How does a small protein grip a surface where greasy side chains lie among charges and exposed backbone? It has to cover the nonpolar parts while leaving the polar groups with partners to replace the water they lose. That is the problem posed by this site on a plasmid stabilization system protein from Agathobacter. Nothing here rests on a binding measurement: every structure and every outcome is a computed prediction.

The target sequence: MKYNVDISPDAKKELNNYISGAMEFGSESVSKILDAFDECICILETTPNAGFDKLKYIPAKYKVIHLWKHYWMIFQIYEDEHCVKIDYVIDDRQNYGRFVH

The starting minibinder, 92 residues long: MDRKEMLELLLNIAPQMQEVFEDFGEGPPFEEIEEELSSRELRLLASFMKRNFEAFLEDDDDDDDDGDFTPEEREKYEIFLKKLDKFLEKVQ

The predicted pose of the binder on its target:
């Protein structure tokens, strides 16, 4: 049974910012980010437990998956509702305080 | 390659996957993988795990901080990645 995947307003804004930046490098760069995002959604719909937790400096409620290049998605699994919510899209080159709850 | 053969190959990686995921979470539930994922979804999961772990290991390597991974832990993760590579080579 597949999970419903929602993306928060903050994560959507961050993703759109990344896409806008990638447009400066051409439509192929945008296509790669969108393809990677679609793959992430498929994983979150089917096997969200393939994401990482027990990570340093990340609150225990979050899991993390790689999106594209230096960008990662931070998400939570709500098992009772059979839902995954993507809370943040972040750049791993930031300080350790880059993860937000 | 048909789905049953793909699943058998992926399940042969299962001990290494379980050992790696003890450090990082629960890992994919094998019962659901065996019964619910299509051939495309199985290839995607393997490709995703490879990409996800490669990116994670690259980030840790760049920081060069004490205690993030022992040499033994890093070897364990690299063995898992090599097995994923072999799987992906066979199914592509």

The binder lays its third helix across the target's Ile43, Phe52, Ile65 and Trp72, while the end of its first helix and the following loop run beside target residues 49 to 55. Each step makes substitutions in the incumbent, the best design so far, and is judged against it.

Put plainly, do Ile33→Gln and Arg51→Lys help or harm predicted binding? They harm it badly, and the incumbent stays. Binder Ile33 has no lasting contact with the target, whereas Arg51, in the third helix, forms a salt bridge with target Glu39 and leans on His66. With both changed, the complex cannot be modelled reliably. Lysine keeps the charge but lacks arginine's broad hydrogen-bonding head, and glutamine might unsettle the binder's second helix. Either could be responsible.

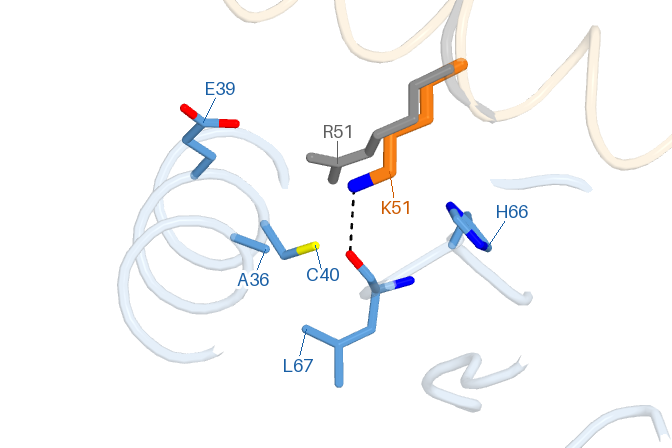
Arg51→Lys near target Glu39 and His66, with the old side chain gray, the new one orange and target residues blue. Throughout, dashed lines are the polar contacts of just the one model drawn; the text goes by what most predictions agree on, which may be fewer bonds.

Is the interaction likely to be reinforced by Phe48→Val? No, it is likely undermined, and the substitution is dropped. Valine, in the third helix, still touches target Ile43 and Ile65. Elsewhere, binder Asn52 gains Ile65 and binder Asp63 pairs with target Lys56, but backbone hydrogen bonds from binder Glu22 and Gly25 to target Lys54 and Asp53 disappear. The smaller side chain may shift how the binder sits.

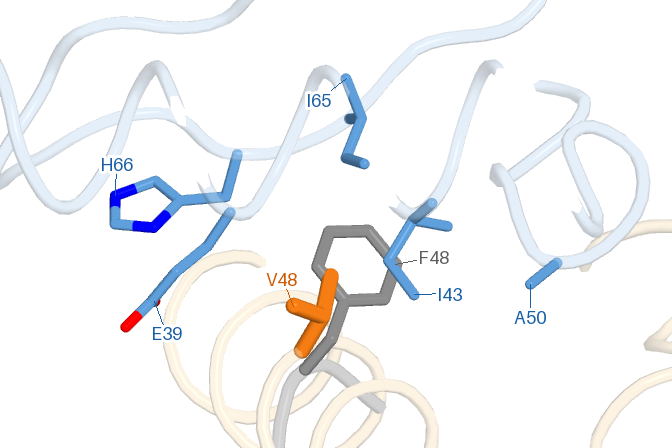
Phe48→Val among target Glu39, Ile43 and Ile65.

Is predicted binding worse or better with Gly27→Tyr and Arg40→Gln? Worse, so neither is kept. Binder Gly27, in the loop, makes a backbone-to-backbone hydrogen bond with target Asn49, and binder Arg40 grazes target Cys42. Neither replacement holds a contact, and binder Gly25 loses its bond to target Asp53. Tyrosine may not suit a backbone shape that glycine allows, though the effects are not separated.

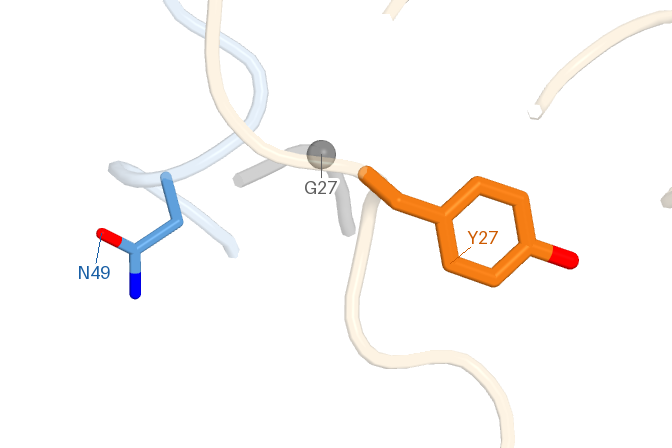
Gly27→Tyr beside target Asn49.

Do Asn52→Ile and Ala55→His help or harm in the prediction? They harm greatly and are discarded. In the third helix, Asn52 touches target Phe52 and hydrogen-bonds to the backbone of target His66, while Ala55 nestles against target His66 and Trp72. The variant yields no trustworthy complex. Isoleucine's side chain cannot make that bond, and histidine may be too large for alanine's space.

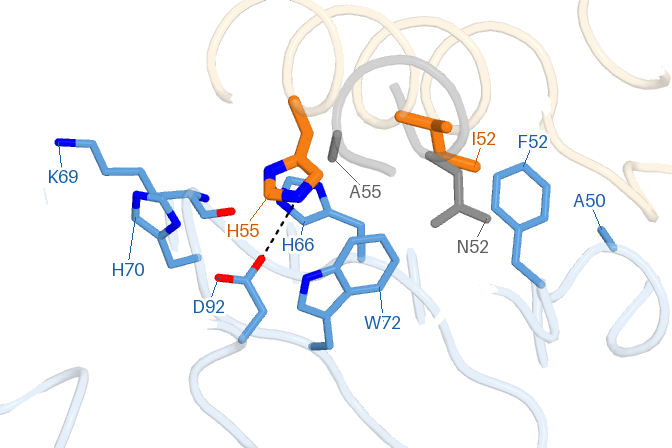
Asn52→Ile and Ala55→His near target Phe52, His66 and Trp72.

Is Asp65→Asn likely to strengthen the interaction? No, it likely leaves it about as is, and the incumbent stands. This binder loop position has no persistent target contact with either residue, so removing its charge probably costs and gains little.

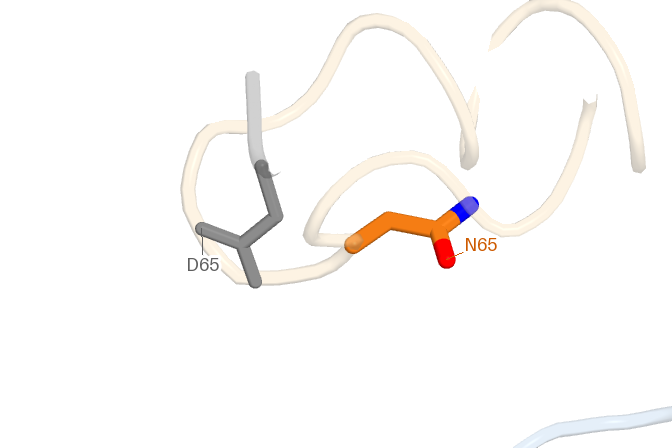
Asp65→Asn, with the old binder laid onto the new pose and no target residue near enough to draw.

Is binding expected to be worse or better with Phe53→Leu? Better, and this becomes the incumbent. Both side chains reach from the binder's third helix to target Phe52. Leucine is smaller and may settle more comfortably against that ring, but the contacts themselves do not explain the gain.

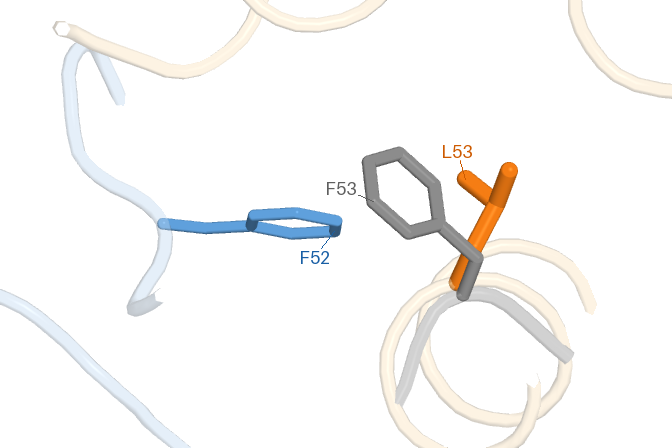
Phe53→Leu beside target Phe52.

In plain terms, do Phe48→Val and Asp59→Ile help or harm modelled binding? They help, and both are carried forward. Binder Asp59 sits close to target Asp92, negative against negative. Isoleucine removes that repulsion, stays beside Asp92 and reaches target Trp72, which binder Phe56 releases. Binder Val48 keeps target Ile43 and Ile65 but gives up Ala50. Binder Asp23 gains a backbone hydrogen bond to target Lys54, while binder Pro28 leaves target Thr47. Since Phe48→Val alone fared worse earlier, Ile59 is a plausible source of the gain, but it is never tested alone, and Leu53 is now present too.

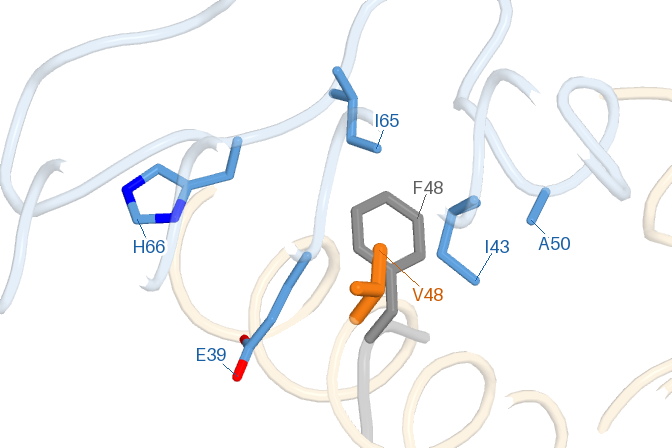
Phe48→Val among target Ile43, Ala50 and Ile65.

Are Pro28→His and Asp65→Tyr likely to reinforce the interaction? No, they likely weaken it, and both are dropped. Binder Pro28 rests against target Ala50, a contact histidine does not keep. In this incumbent, binder Asp65 forms a salt bridge with target Lys56, which tyrosine can only lie against. Despite new contacts with target Thr47 and Trp72, backbone bonds to target Asn49 and Lys54 are lost. Either loop substitution could contribute.

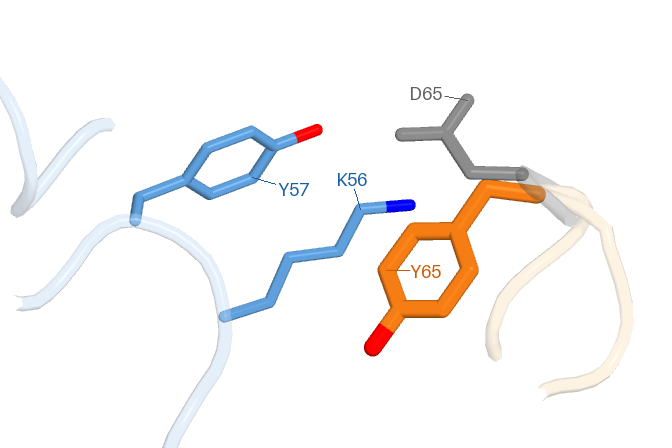
Asp65→Tyr near target Lys56 and Tyr57.

Is computed binding worse or better with Arg51→Leu and Leu53→Met? Far worse, and the incumbent remains. No dependable binding arrangement emerges. Binder Leu53 had been touching target Phe52, and leucine at 51 cannot replace arginine's salt bridge to target Glu39. Both variants lacking Arg51 fare this way, which suggests that it matters, although each carries a second substitution.

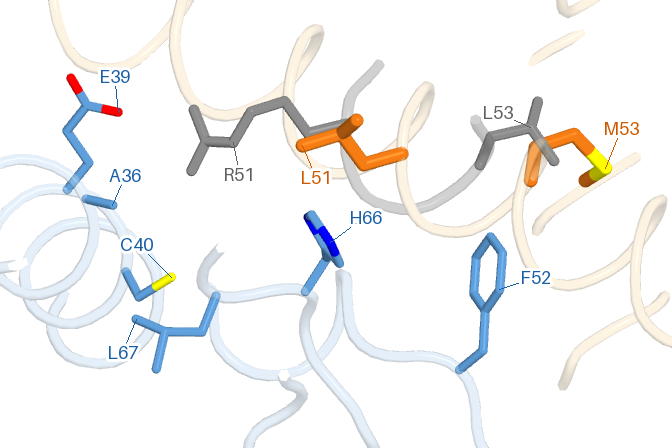
Arg51→Leu and Leu53→Met near target Glu39, Phe52 and His66.

Does Pro28→Ile help or harm predicted binding? It harms, and proline stays. Isoleucine still meets target Ala50, and binder Phe56 regains target Trp72. However, binder Phe21 loses Ala50, and binder Gly27 loses its bond to target Asn49. Proline's ring probably shapes this loop in a way that hydrophobic bulk alone cannot.

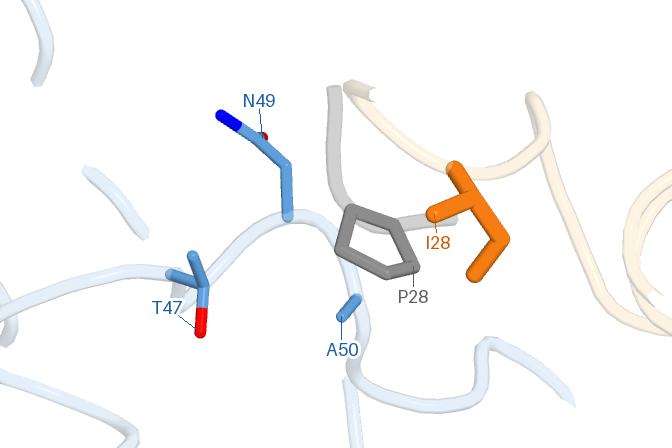
Pro28→Ile beside target Thr47, Asn49 and Ala50.

Is the interaction likely to be bolstered by Phe69→Leu? No, it is likely undermined, so phenylalanine is retained. This binder loop residue only skims target Lys54, and leucine falls out of contact. Binder Pro28 picks up target Thr47, but binder Leu45 and Phe56 lose target Ile43 and Phe52. The ring may act indirectly, by supporting the binder's own structure.

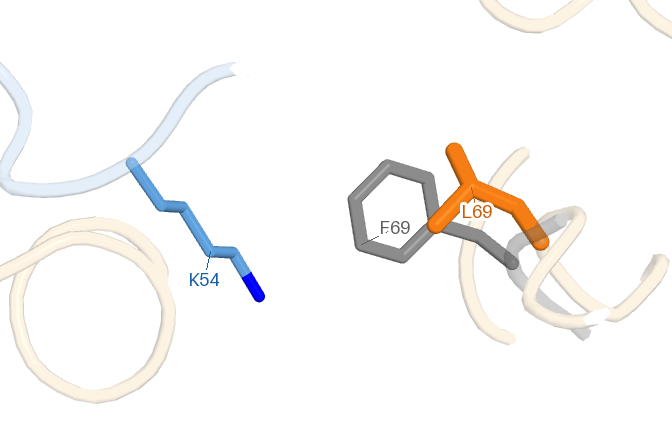
Phe69→Leu near target Lys54.

Does the modelled binding get worse or better with Leu37→Phe? Much worse, and it is set aside. Leucine, in the loop before the third helix, lightly brushes target Thr46 and Thr47, and phenylalanine presses more fully on Thr47. Meanwhile, binder Phe21 loses target Ala50 and Phe52, and binder Leu44 loses target Cys42. The larger ring may act as a wedge, improving its own contact at the expense of others.

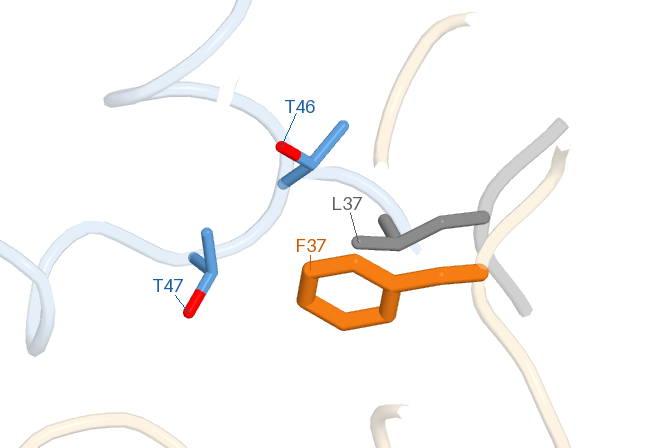
Leu37→Phe beside target Thr46 and Thr47.

Plainly, is Glu26→Lys expected to help or harm? To harm, and the incumbent holds. The binder's loop glutamate lies against target Asn49, whereas lysine leaves it and only just reaches target Asp53, without a salt bridge. Binder Arg51 and Phe56 gain target Trp68 and Trp72, so the contacts explain the decline only in part.

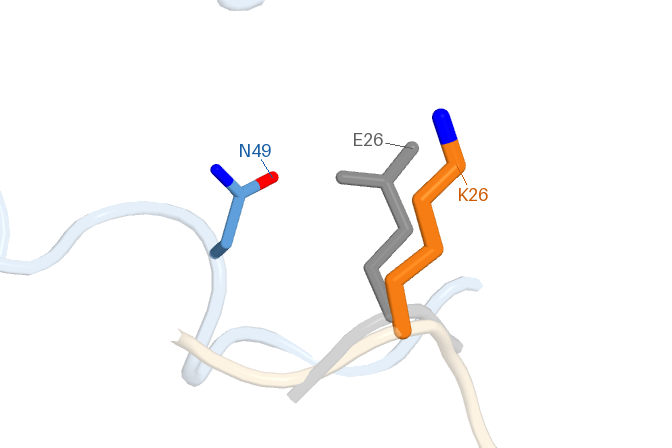
Glu26→Lys beside target Asn49.

Is Pro28→Trp likely to reinforce the interaction? No, it likely undermines it severely, and is not adopted. Tryptophan fails to hold target Ala50. Binder Pro29 and Glu32 move onto target Thr47, and binder Met49 onto Ala50, but backbone bonds to target Asn49 and Lys54 vanish, as does binder Phe24's contact with Lys54. Every replacement of Pro28 has come with loss of the Asn49 bond, which points to loop shape as the cause.

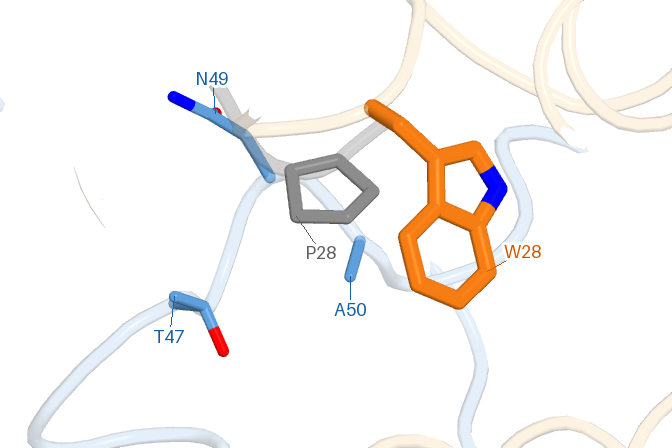
Pro28→Trp near target Thr47, Asn49 and Ala50.

Is predicted binding worse or better with Asp65→Glu? Neither; it is about unchanged, and aspartate stays. Both acids form a salt bridge from the binder's loop to target Lys56. A flexible loop and a long lysine can presumably absorb the extra methylene.

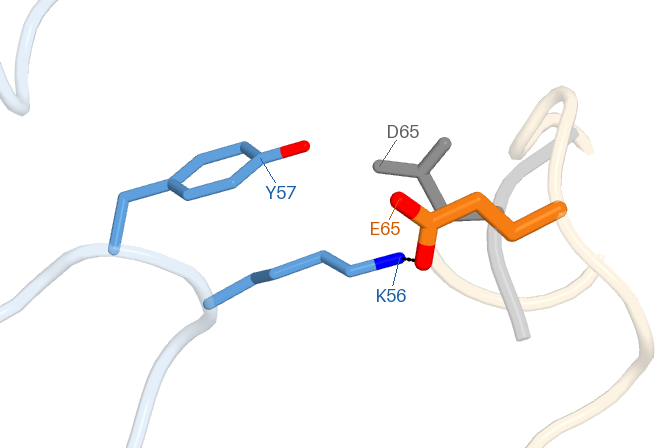
Asp65→Glu near target Lys56 and Tyr57.

Does Leu44→Val help or harm the computed binding? It helps, giving a new incumbent. Early in the third helix, leucine touches target Glu39 and Cys42, and valine keeps these while adding Ile43. Binder Glu41 gains a salt bridge with target Lys2, binder Val48 reaches target Glu39, and binder Pro28 returns to target Thr47. The shorter side chain seems to let the helices sit closer together.

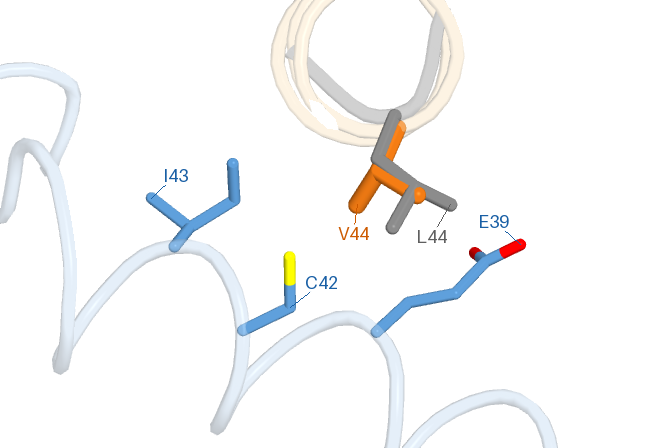
Leu44→Val against target Glu39, Cys42 and Ile43.

Is the interaction likely to be firmed up by Gly27→Pro? No, it is likely much weakened, so glycine remains. Proline has no backbone NH and little freedom to rotate, and the bond to target Asn49 is lost. Binder Glu26 also leaves Asn49, and binder Pro28 leaves target Thr47 and Ala50, despite gains elsewhere at Thr47 and Trp72. As with tyrosine here, the loop probably cannot keep the shape that glycine permits.

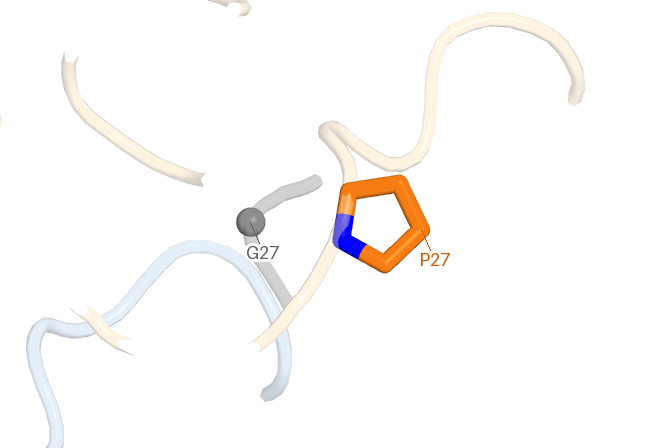
Gly27→Pro, with the old binder laid onto the new pose and no target residue close enough to show.

Is binding predicted to be worse or better with Ser47→Pro? Far worse, and the incumbent is kept. Binder Ser47 makes only glancing contact with target Glu39, yet with proline no credible complex is found. Proline in mid-helix removes a backbone hydrogen bond and probably kinks the third helix, which supplies much of the interface.

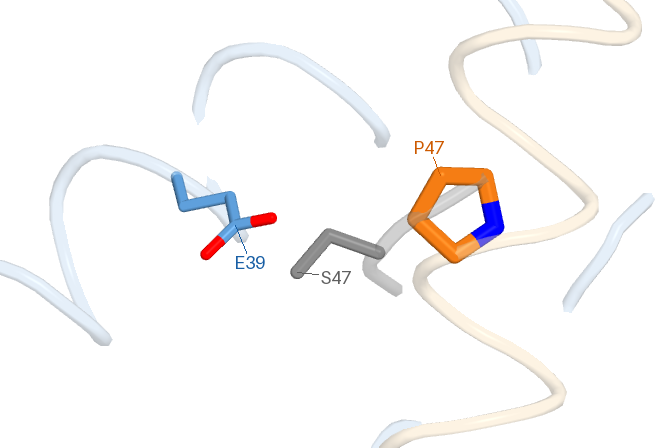
Ser47→Pro near target Glu39.

The best design overall carries Leu44→Val, Phe48→Val, Phe53→Leu and Asp59→Ile. Its interface is confidently modelled, and its predicted binding is far better than that of the starting design.

Its sequence: MDRKEMLELLLNIAPQMQEVFEDFGEGPPFEEIEEELSSRELRVLASVMKRNLEAFLEIDDDDDDDGDFTPEEREKYEIFLKKLDKFLEKVQ

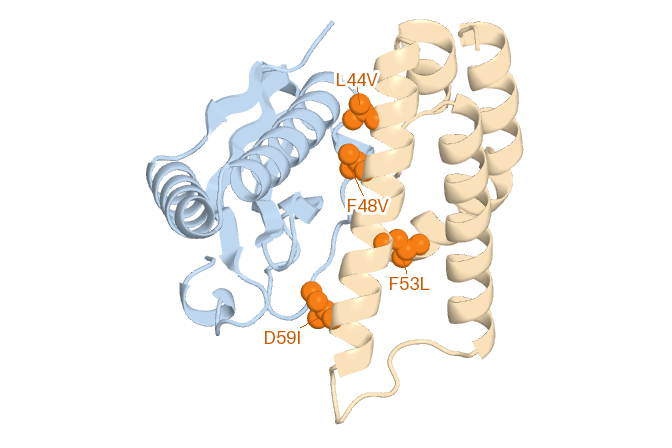
The whole final complex, with the target pale blue, the binder pale orange and the side chains that differ from the start as orange spheres.

What, then, does this target want from a binder? The predictions favor an unbroken helix with compact nonpolar side chains: Val44 against target Cys42 and Ile43, and Leu53 against target Phe52. Val48, on target Ile43 and Ile65, and Ile59, beside target Trp72 and Asp92, are favored as a pair. The same helix keeps Arg51 for target Glu39, Asn52 for the backbone of target His66, and a small Ala55 against His66 and Trp72, though these are only tested in combinations.

Alongside it, the predictions favor binder Phe21, Phe24 and Phe56 around target Phe52, and a Glu26, Gly27, Pro28 loop that fits target Asn49 and Ala50. Binder position 65 accepts either acid opposite target Lys56. They disfavor proline at binder position 27 or 47, replacing Pro28, extra bulk at 37, trimming Phe69 and, more tentatively, a negative charge facing target Asp92.